A proline sits partway along a helix on the target, an EthD domain-containing protein, with arginines close by and a run of small and hydrophobic residues beyond it. This is the surface a nanobody is modelled to cover.

The target sequence is: MIKISFLYPHSKGGKFDMDYYLQRHMPRAIALFGAHPGYRGVAVERGLGAGAPGSDPAFTVMCHFLFESVPDFVAAAKAAGNELQLDIPNYTDAVPVVQISEVLTIG

The starting nanobody is: EVQLVESGGGLVQPGGSLTLSCAASGFTFSSLLFAWYRQAPGKKRELVAFIYTTGNTFYMDSVKGRFTISRDNAKNSVYLQMNSLRAEDTAVYYCAALRARILRLSWGQGTLVTVSS

Computed backbone of the complex, before any changes:
């Protein structure tokens, strides 16, 4: 099982439209990816802070997709085309950091 | 638990029209988002159209201008109006629903649409 993380860096004065993201962008992403037999789920997370209380988070929002394999994700992303990438400016001026990870344990 | 029942599939000639219906139950209808998917023989299932709780819509390029997704909260139903049908629209069509707090789609059983002369 693999995880594809989209990490939206926090910046002073940066913007993130959470309502658009949760009510427009993410449902569309799930509709596009969720048809693929290798899709396993998604988690969306709001950053609450860094390690110290009251500190700004490193990432304002994180999104984690789960797929059975990297080829499954690549196929789903190809079928989705540019739709999700072109939508990013509609909710943020941040450039997401993208990481692909192997899920080693679930606890 | 969302339950979805599609209907309205059948045989239609190229250039013809057909309306698919999807009855939803087992959850508050107005809080659900809906999509139509299709699966042609030997092909992967693909998104066709999607409708938000607000009624705003999204279409894949292959059906834009020909297909219309709609919802009727009073009848707990979702529709797909298909116009200017082509042979490549031949597929099993599936209704799907998404709850905002659930990470996966709920699926109907499908209805067959055949476009043939």
């Amino acid at each position: 099982m693999i995880k594809i993380s989209f990490l939206y860096p926090h910046s002073k004065g940066g913007k993130f439209d959470m309502d658009y993201y949760l009510q427009r962008h993410m449902p569309r992403a799930i509709a596009l990816f969720g048809a693929h037999p290798g899709y396993r789920g998604v988690a969306v997370e709001r950053g609450l802070g860094a390690g110290a209380p009251g500190s700004d988070p490193a990432f304002t929002v994180m999104c984690h997709f789960l797929f059975e394999s990297v080829p499954d994700f690549v196929a789903a992303a190809k079928a989705a085309g540019n739709e999700l990438q072109l939508d990013i400016p509609n909710y943020t001026d941040a450039v997401p950091v993208v990481q692909i990870s192997e899920v080693l344990t679930i606890g | 638990e969302v339950q979805l029942v599609e209907s309205g599939g059948g045989l239609v000639q190229p250039g013809g029209s057909l309306t698919l219906s999807c009855a939803a139950s087992g959850f508050t209808f107005s809080s659900l988002l809906f999509a139509w998917y299709r699966q042609a023989p030997g092909k992967k299932r693909e998104l066709v159209a999607f409708i938000y709780t607000t009624g705003n819509t999204f279409y894949m390029d292959s059906v834009k201008g020909r297909f219309t997704i709609s919802r009727d909260n009073a009848k707990n139903s979702v529709y797909l109006q298909m116009n200017s049908l082509r042979a490549e629209d031949t597929a099993v069509y599936y209704c799907a629903a998404l709850r905002a707090r659930i990470l996966r789609l709920s699926w109907g059983q499908g209805t067959l649409v055949t476009v043939s002369s």

Numbering runs sequentially along each chain and follows no antibody scheme. All structures, and every verdict on whether a swap helps, harms or preserves binding, are computed rather than measured.

At the start, the binder's Leu33, Phe50 and Leu98 surround that proline, target Pro27. The binder's Tyr52 and Tyr37 hydrogen-bond to the backbone of target Arg24 and Ala31, respectively. Each round makes its swaps in the binder, working from the best design so far.

With Y52L and L103F in place, predicted binding is far weaker than for the start. Tyr52 in CDR2 lies against target Arg24, and leucine cannot supply its hydrogen bond. Leu103 in CDR3 touches target Val42, where a ring may be too bulky. The variant has no reliable modelled position, so the cause stays open, and both swaps are dropped.

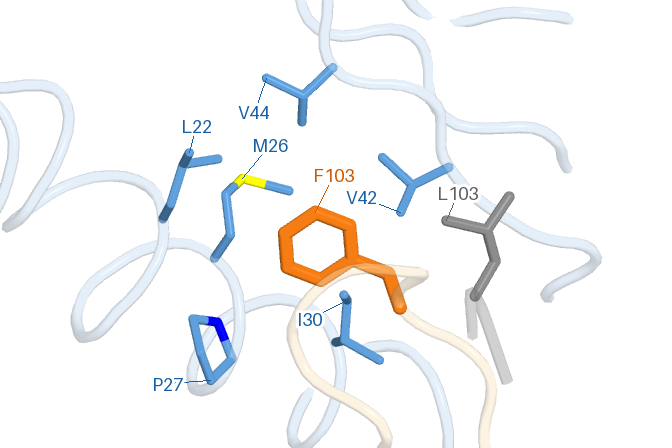
L103F near target Met26, Pro27, Ile30 and Val42, with the old side chain gray, the new one orange and target residues blue. Each close-up shows one of several predicted models, with close polar atoms joined by dashes; some don't hold up in repeat predictions, and the text doesn't count them.

The next round pairs N56G with F58L, and the computed effect on binding is neutral. Both lie in CDR2. Glycine gives up only a glancing contact with target Arg24. Leucine keeps the phenylalanine's contact with target Arg28 but loses Glu83, suggesting that the ring is dispensable. Neither swap is kept.

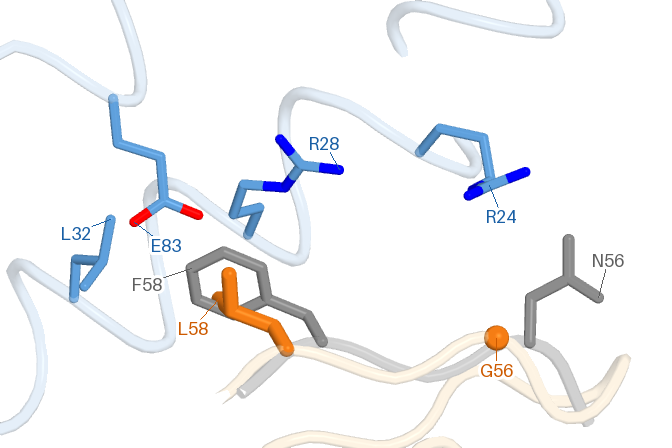
F58L and N56G with target Arg24, Arg28, Leu32 and Glu83.

Given F58M and L105Y, affinity is expected to fall sharply. Leu105 in CDR3 rests on target Gly34, where the lack of a side chain lets it approach the helix closely. Tyrosine may not fit there, but the complex is too uncertain to separate that from the methionine's effect. The start remains the best design so far.

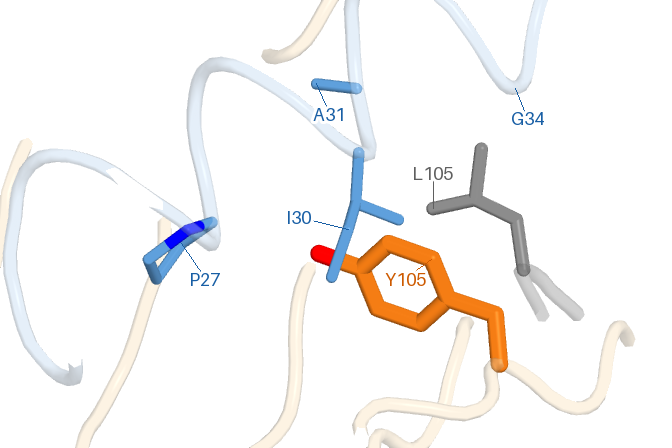
L105Y with target Pro27, Ile30, Ala31 and Gly34.

With L98Y alone, modelled binding is weaker, and the swap is set aside. Leu98 in CDR3 sits against target Pro27 and Ile30, a nonpolar patch. A longer, rigid side chain with a polar tip plausibly suits it less well, although no dependable structure shows where the tyrosine goes.

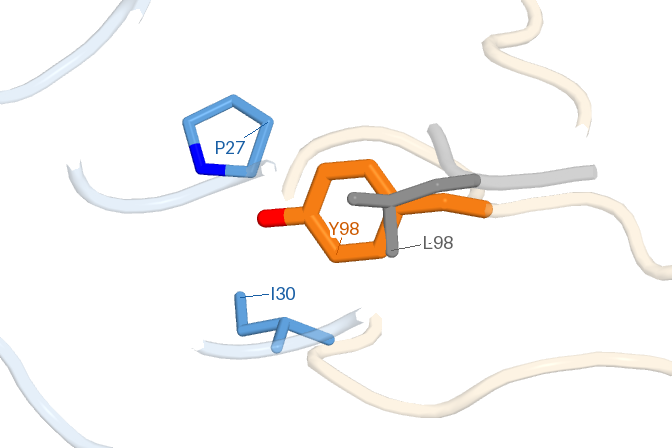
L98Y beside target Pro27 and Ile30.

For Y52Q, the predicted effect is unfavorable. Glutamine can donate a hydrogen bond, but it is flexible and lacks the flat face that tyrosine lays against target Arg24. Its own contacts are unresolved, so the ring's value is an inference. The binder keeps Tyr52.

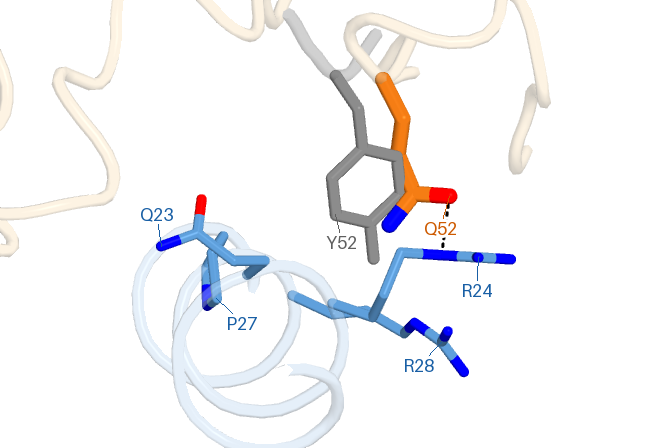
Y52Q with target Gln23, Arg24, Pro27 and Arg28.

After F58E and L103I, affinity is predicted to decrease. Glutamate puts a negative charge where phenylalanine meets both target Arg28 and Glu83, so repulsion could offset attraction. Isoleucine branches closer to the backbone than leucine and may fit target Val42 differently. No trustworthy placement tests either idea, and both swaps are discarded.

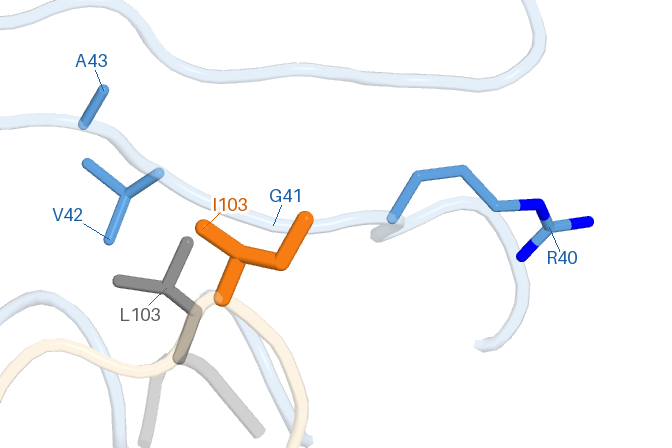
L103I near target Arg40, Gly41, Val42 and Ala43.

With F50L and Y52F in place, computed binding is weaker than for the best design so far. Phe50 in CDR2 spans target Pro27 and Ala31, which leucine may cover less fully. Y52F removes the hydroxyl that bonds to the backbone of target Arg24. Either loss could matter in this poorly defined complex, and neither swap is kept.

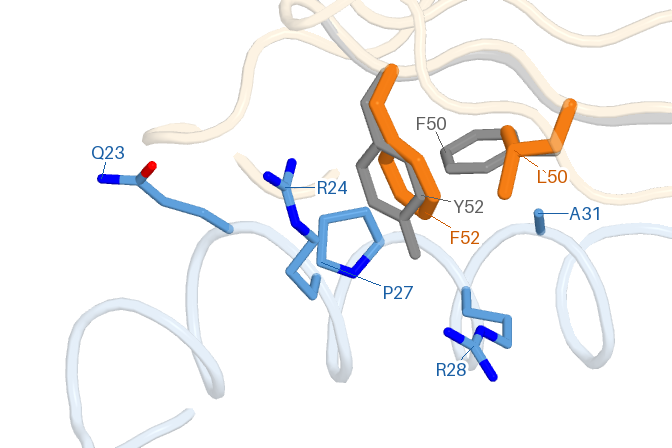
Y52F and F50L with target Arg24, Pro27, Arg28 and Ala31.

Combining L33G with Y52F is strongly unfavorable for predicted binding. The same hydroxyl goes, along with the CDR1 side chain that touches target Pro27. The variant does not dock convincingly, and the pairing cannot show what glycine would do with Tyr52 intact. The start stands.

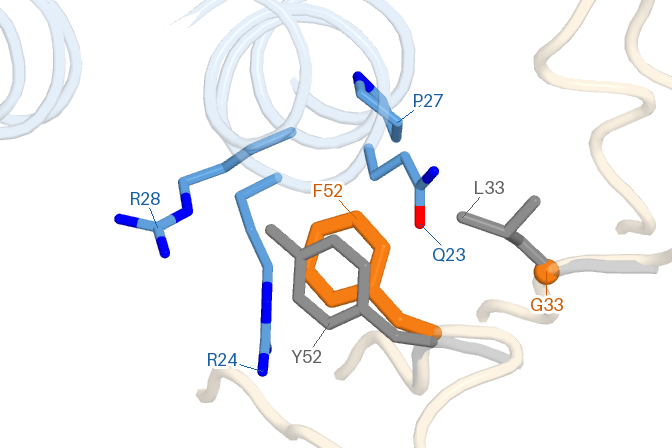
Y52F and L33G, laid onto the earlier design's pose, with target Gln23, Arg24, Pro27 and Arg28.

In the event of N56Y and F58N, affinity is expected to decrease. A large ring replaces an asparagine that only brushes target Arg24, while a short polar group replaces the ring against target Arg28 and Glu83. Lost nonpolar contact is one possible cause, but the new geometry is uncertain. The pair is dropped.

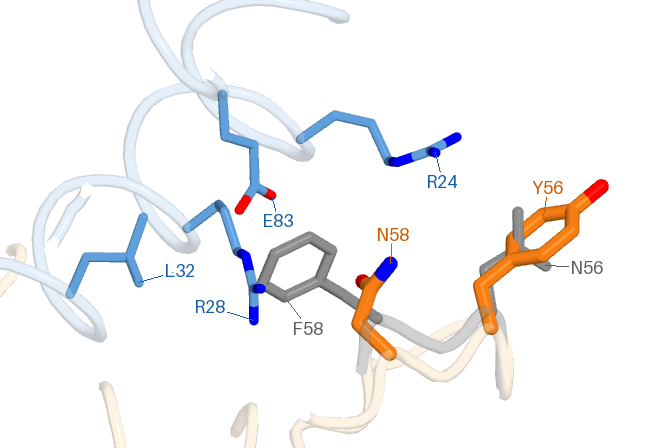
F58N and N56Y with target Arg24, Arg28, Leu32 and Glu83.

With N56G and F58I in place, predicted binding is about the same as for the start. Isoleucine, like leucine, holds on to target Arg28 without reaching Glu83. The light touch on target Arg24 disappears, as does the contact between binder Met60 and target Leu32, at no apparent net cost. The best design so far is unchanged.

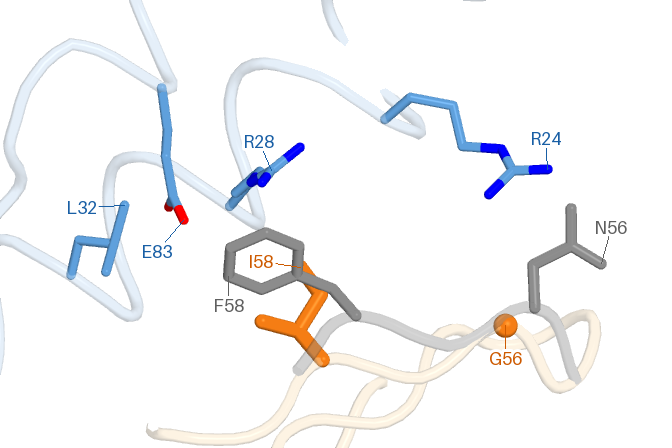
F58I and N56G with target Arg24, Arg28, Leu32 and Glu83.

For T54D, the computed effect on binding is strongly favorable. Threonine at this CDR2 position only grazes target Arg24, whereas aspartate forms a salt bridge with it. Pairing the charge of an arginine already held by binder Tyr52 probably explains the gain. Framework Trp107 also picks up a contact with target Ala35. T54D is carried forward.

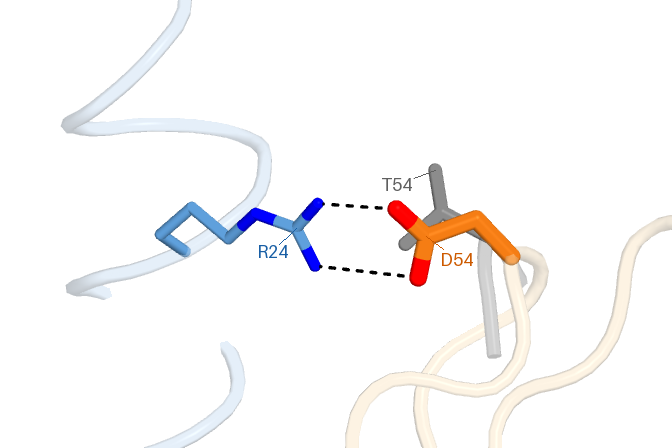
T54D beside target Arg24.

When A100V is added, affinity is predicted to increase. Alanine in CDR3 makes no lasting contact, while valine just reaches target Leu22 and Gln23. So light a touch hardly explains the result, and the branched side chain may also steady the loop. Val100 joins Asp54 in the best design so far.

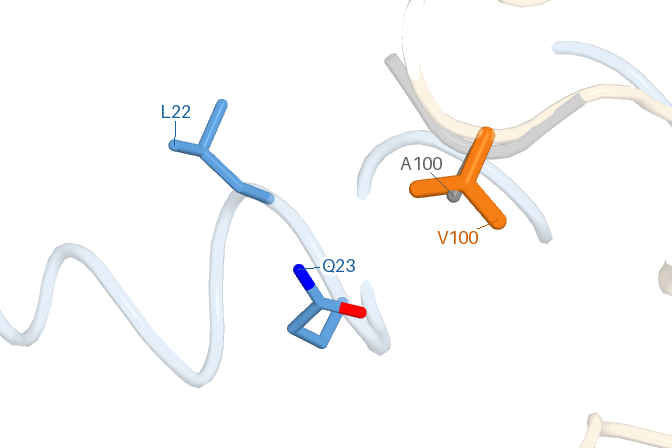
A100V with target Leu22 and Gln23.

With N56G alone, modelled binding is about the same as for that design. Neither asparagine nor glycine keeps a contact with the target here, so there seems little to lose or gain. The binder retains Asn56.

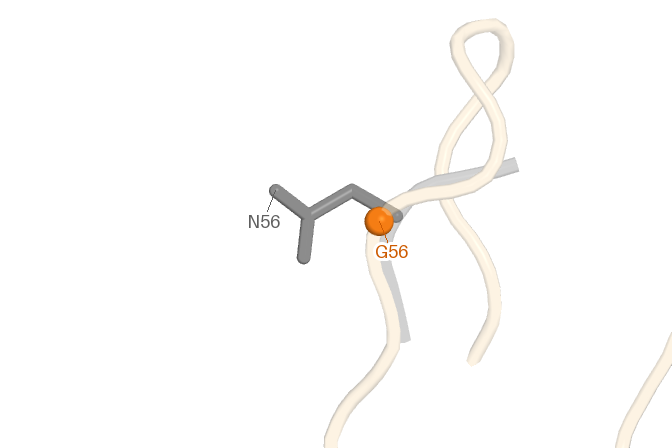
N56G, with no target residue close enough to be drawn.

The pairing of L33G and F58R is favorable for predicted binding. Arginine still lies along target Arg28, despite their like charges, and adds a salt bridge to target Glu83. Glycine gives up target Pro27, while binder Tyr37 and Met60 lose their packing against target Ala31 and Leu32, respectively. The new bridge or the room freed in CDR1 could be responsible, since neither swap is tested alone. Both are carried forward.

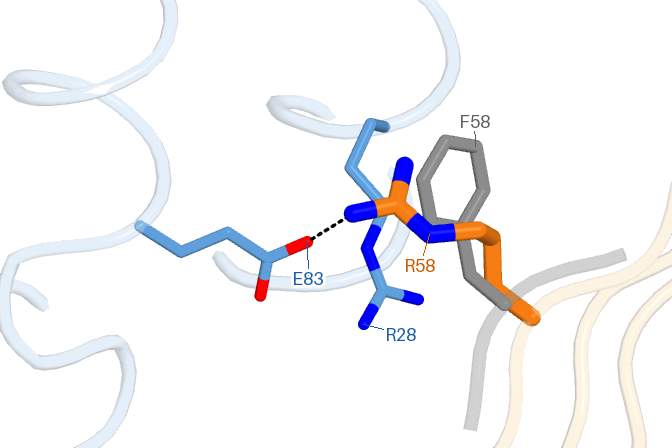
F58R with target Arg28 and Glu83.

Given N56D and L105V, affinity is expected to drop steeply. Aspartate gains a salt bridge to target Arg24, but binder Arg58 now sits near that same positive charge. Leu105 covers target Ile30 and Gly34, whereas the shorter valine scarcely reaches Ile30, and binder Trp107 loses target Ala35. The lost packing may outweigh the added bridge. Neither swap is kept.

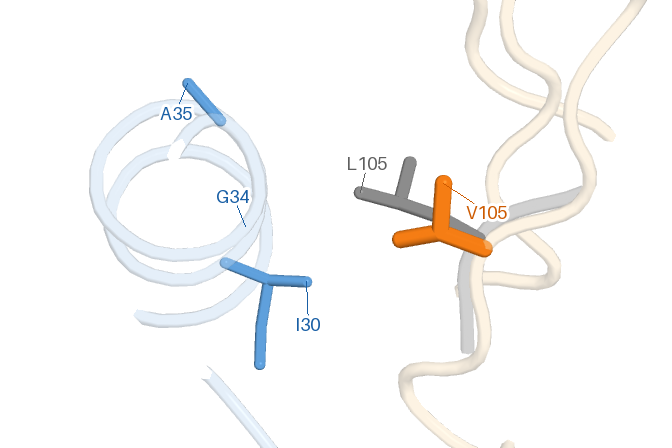
L105V with target Ile30, Gly34 and Ala35.

With N56G made on the design carrying Gly33 and Arg58, computed binding is again about the same. Asparagine and glycine both just skim target Arg24, which suggests that the side chain contributes little. The best design so far stays as it is.

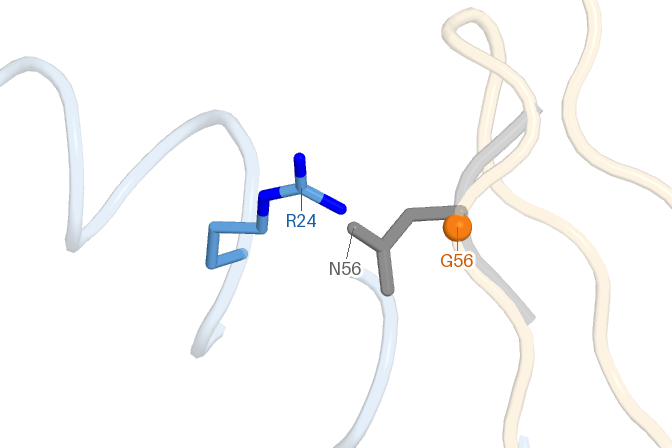
N56G beside target Arg24.

When N56G comes with R58I, affinity is predicted to increase. Isoleucine surrenders the bridge to target Glu83 but rests on target Arg28 without charge repulsion, and binder Tyr52 gains a contact with target Pro27. Gly56 still only brushes target Arg24. Because N56G alone is neutral on this same design, R58I probably supplies the gain. Both are kept.

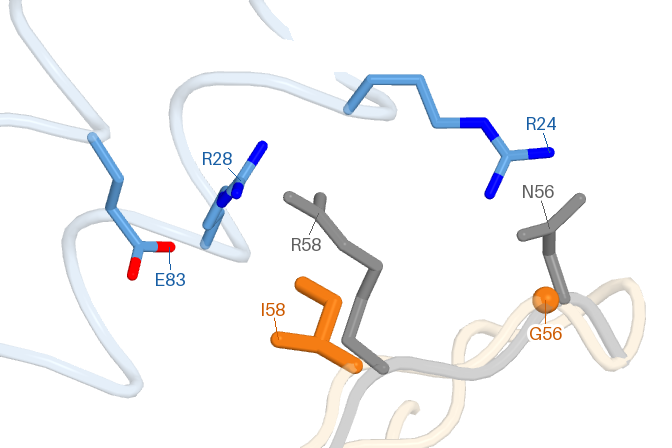
R58I and N56G with target Arg24, Arg28 and Glu83.

With L98W in place, modelled binding is far weaker than for the best design so far. Tryptophan keeps target Pro27 but loses Ile30. Binder Phe50 shifts from target Pro27 to Arg28, and framework Arg45 leaves target Ala35. The bulky ring appears to disturb the fit along the helix, in line with the L98Y result. Leu98 stays.

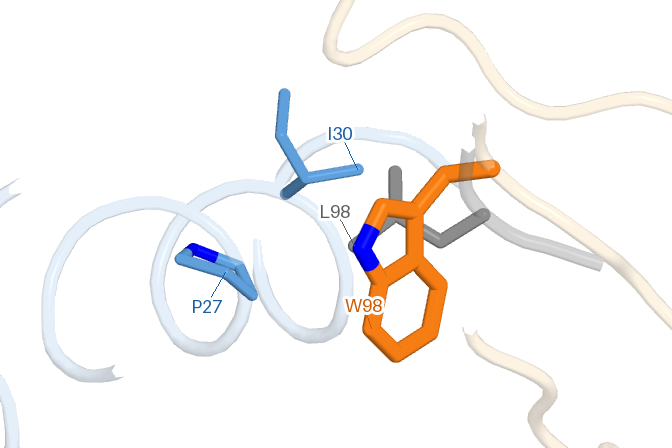
L98W beside target Pro27 and Ile30.

The best design overall carries L33G, T54D, N56G, F58I and A100V. It is predicted to bind far better than the start, and its interface is modelled with confidence.

Its sequence is: EVQLVESGGGLVQPGGSLTLSCAASGFTFSSLGFAWYRQAPGKKRELVAFIYTDGGTIYMDSVKGRFTISRDNAKNSVYLQMNSLRAEDTAVYYCAALRVRILRLSWGQGTLVTVSS

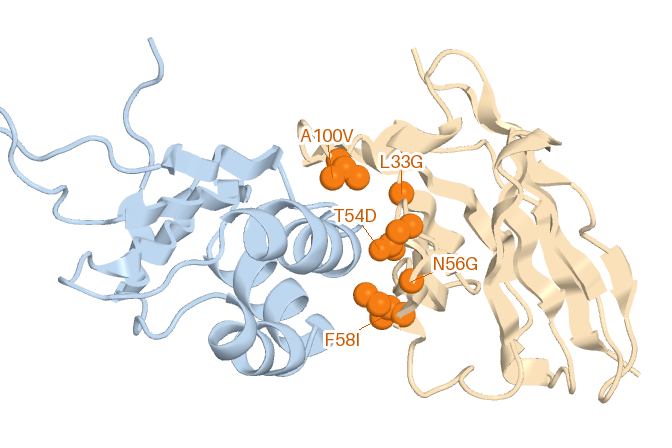
The whole final complex, with the target pale blue, the binder pale orange and the side chains that differ from the start as orange spheres.

The predictions favor a close-fitting hydrophobic surface along the target helix, with an acidic partner for target Arg24. Binder Asp54 supplies that charge and gives the largest predicted gain. Beside it, Tyr52 offers both a ring and a hydrogen bond to the target backbone, and every variant that replaces it fares worse. Binder Phe50 covers target Pro27 and Ala31, while the framework's Tyr37, Arg45, Leu47, Met60 and Trp107, none of them varied, meet target Ala31, Leu32 and Ala35.

In CDR3, the models favor valine at 100 and leucines at 98, 103 and 105, the leucines together covering target Met26, Pro27, Ile30, Gly34 and Val42. Large aromatics at binder position 98 are best avoided. Replacements at 103 and 105 also look costly, though they appear only in pairs. At binder position 58, isoleucine suits target Arg28 and is preferred to arginine, while the variants with glutamate, asparagine or methionine all lose ground alongside a second swap. Binder position 56 needs no side chain, and glycine at 33 is accommodated in designs with Tyr52 and Asp54. An extra salt bridge is not expected to be worth much if it comes with a nearby like charge or with lost leucine packing.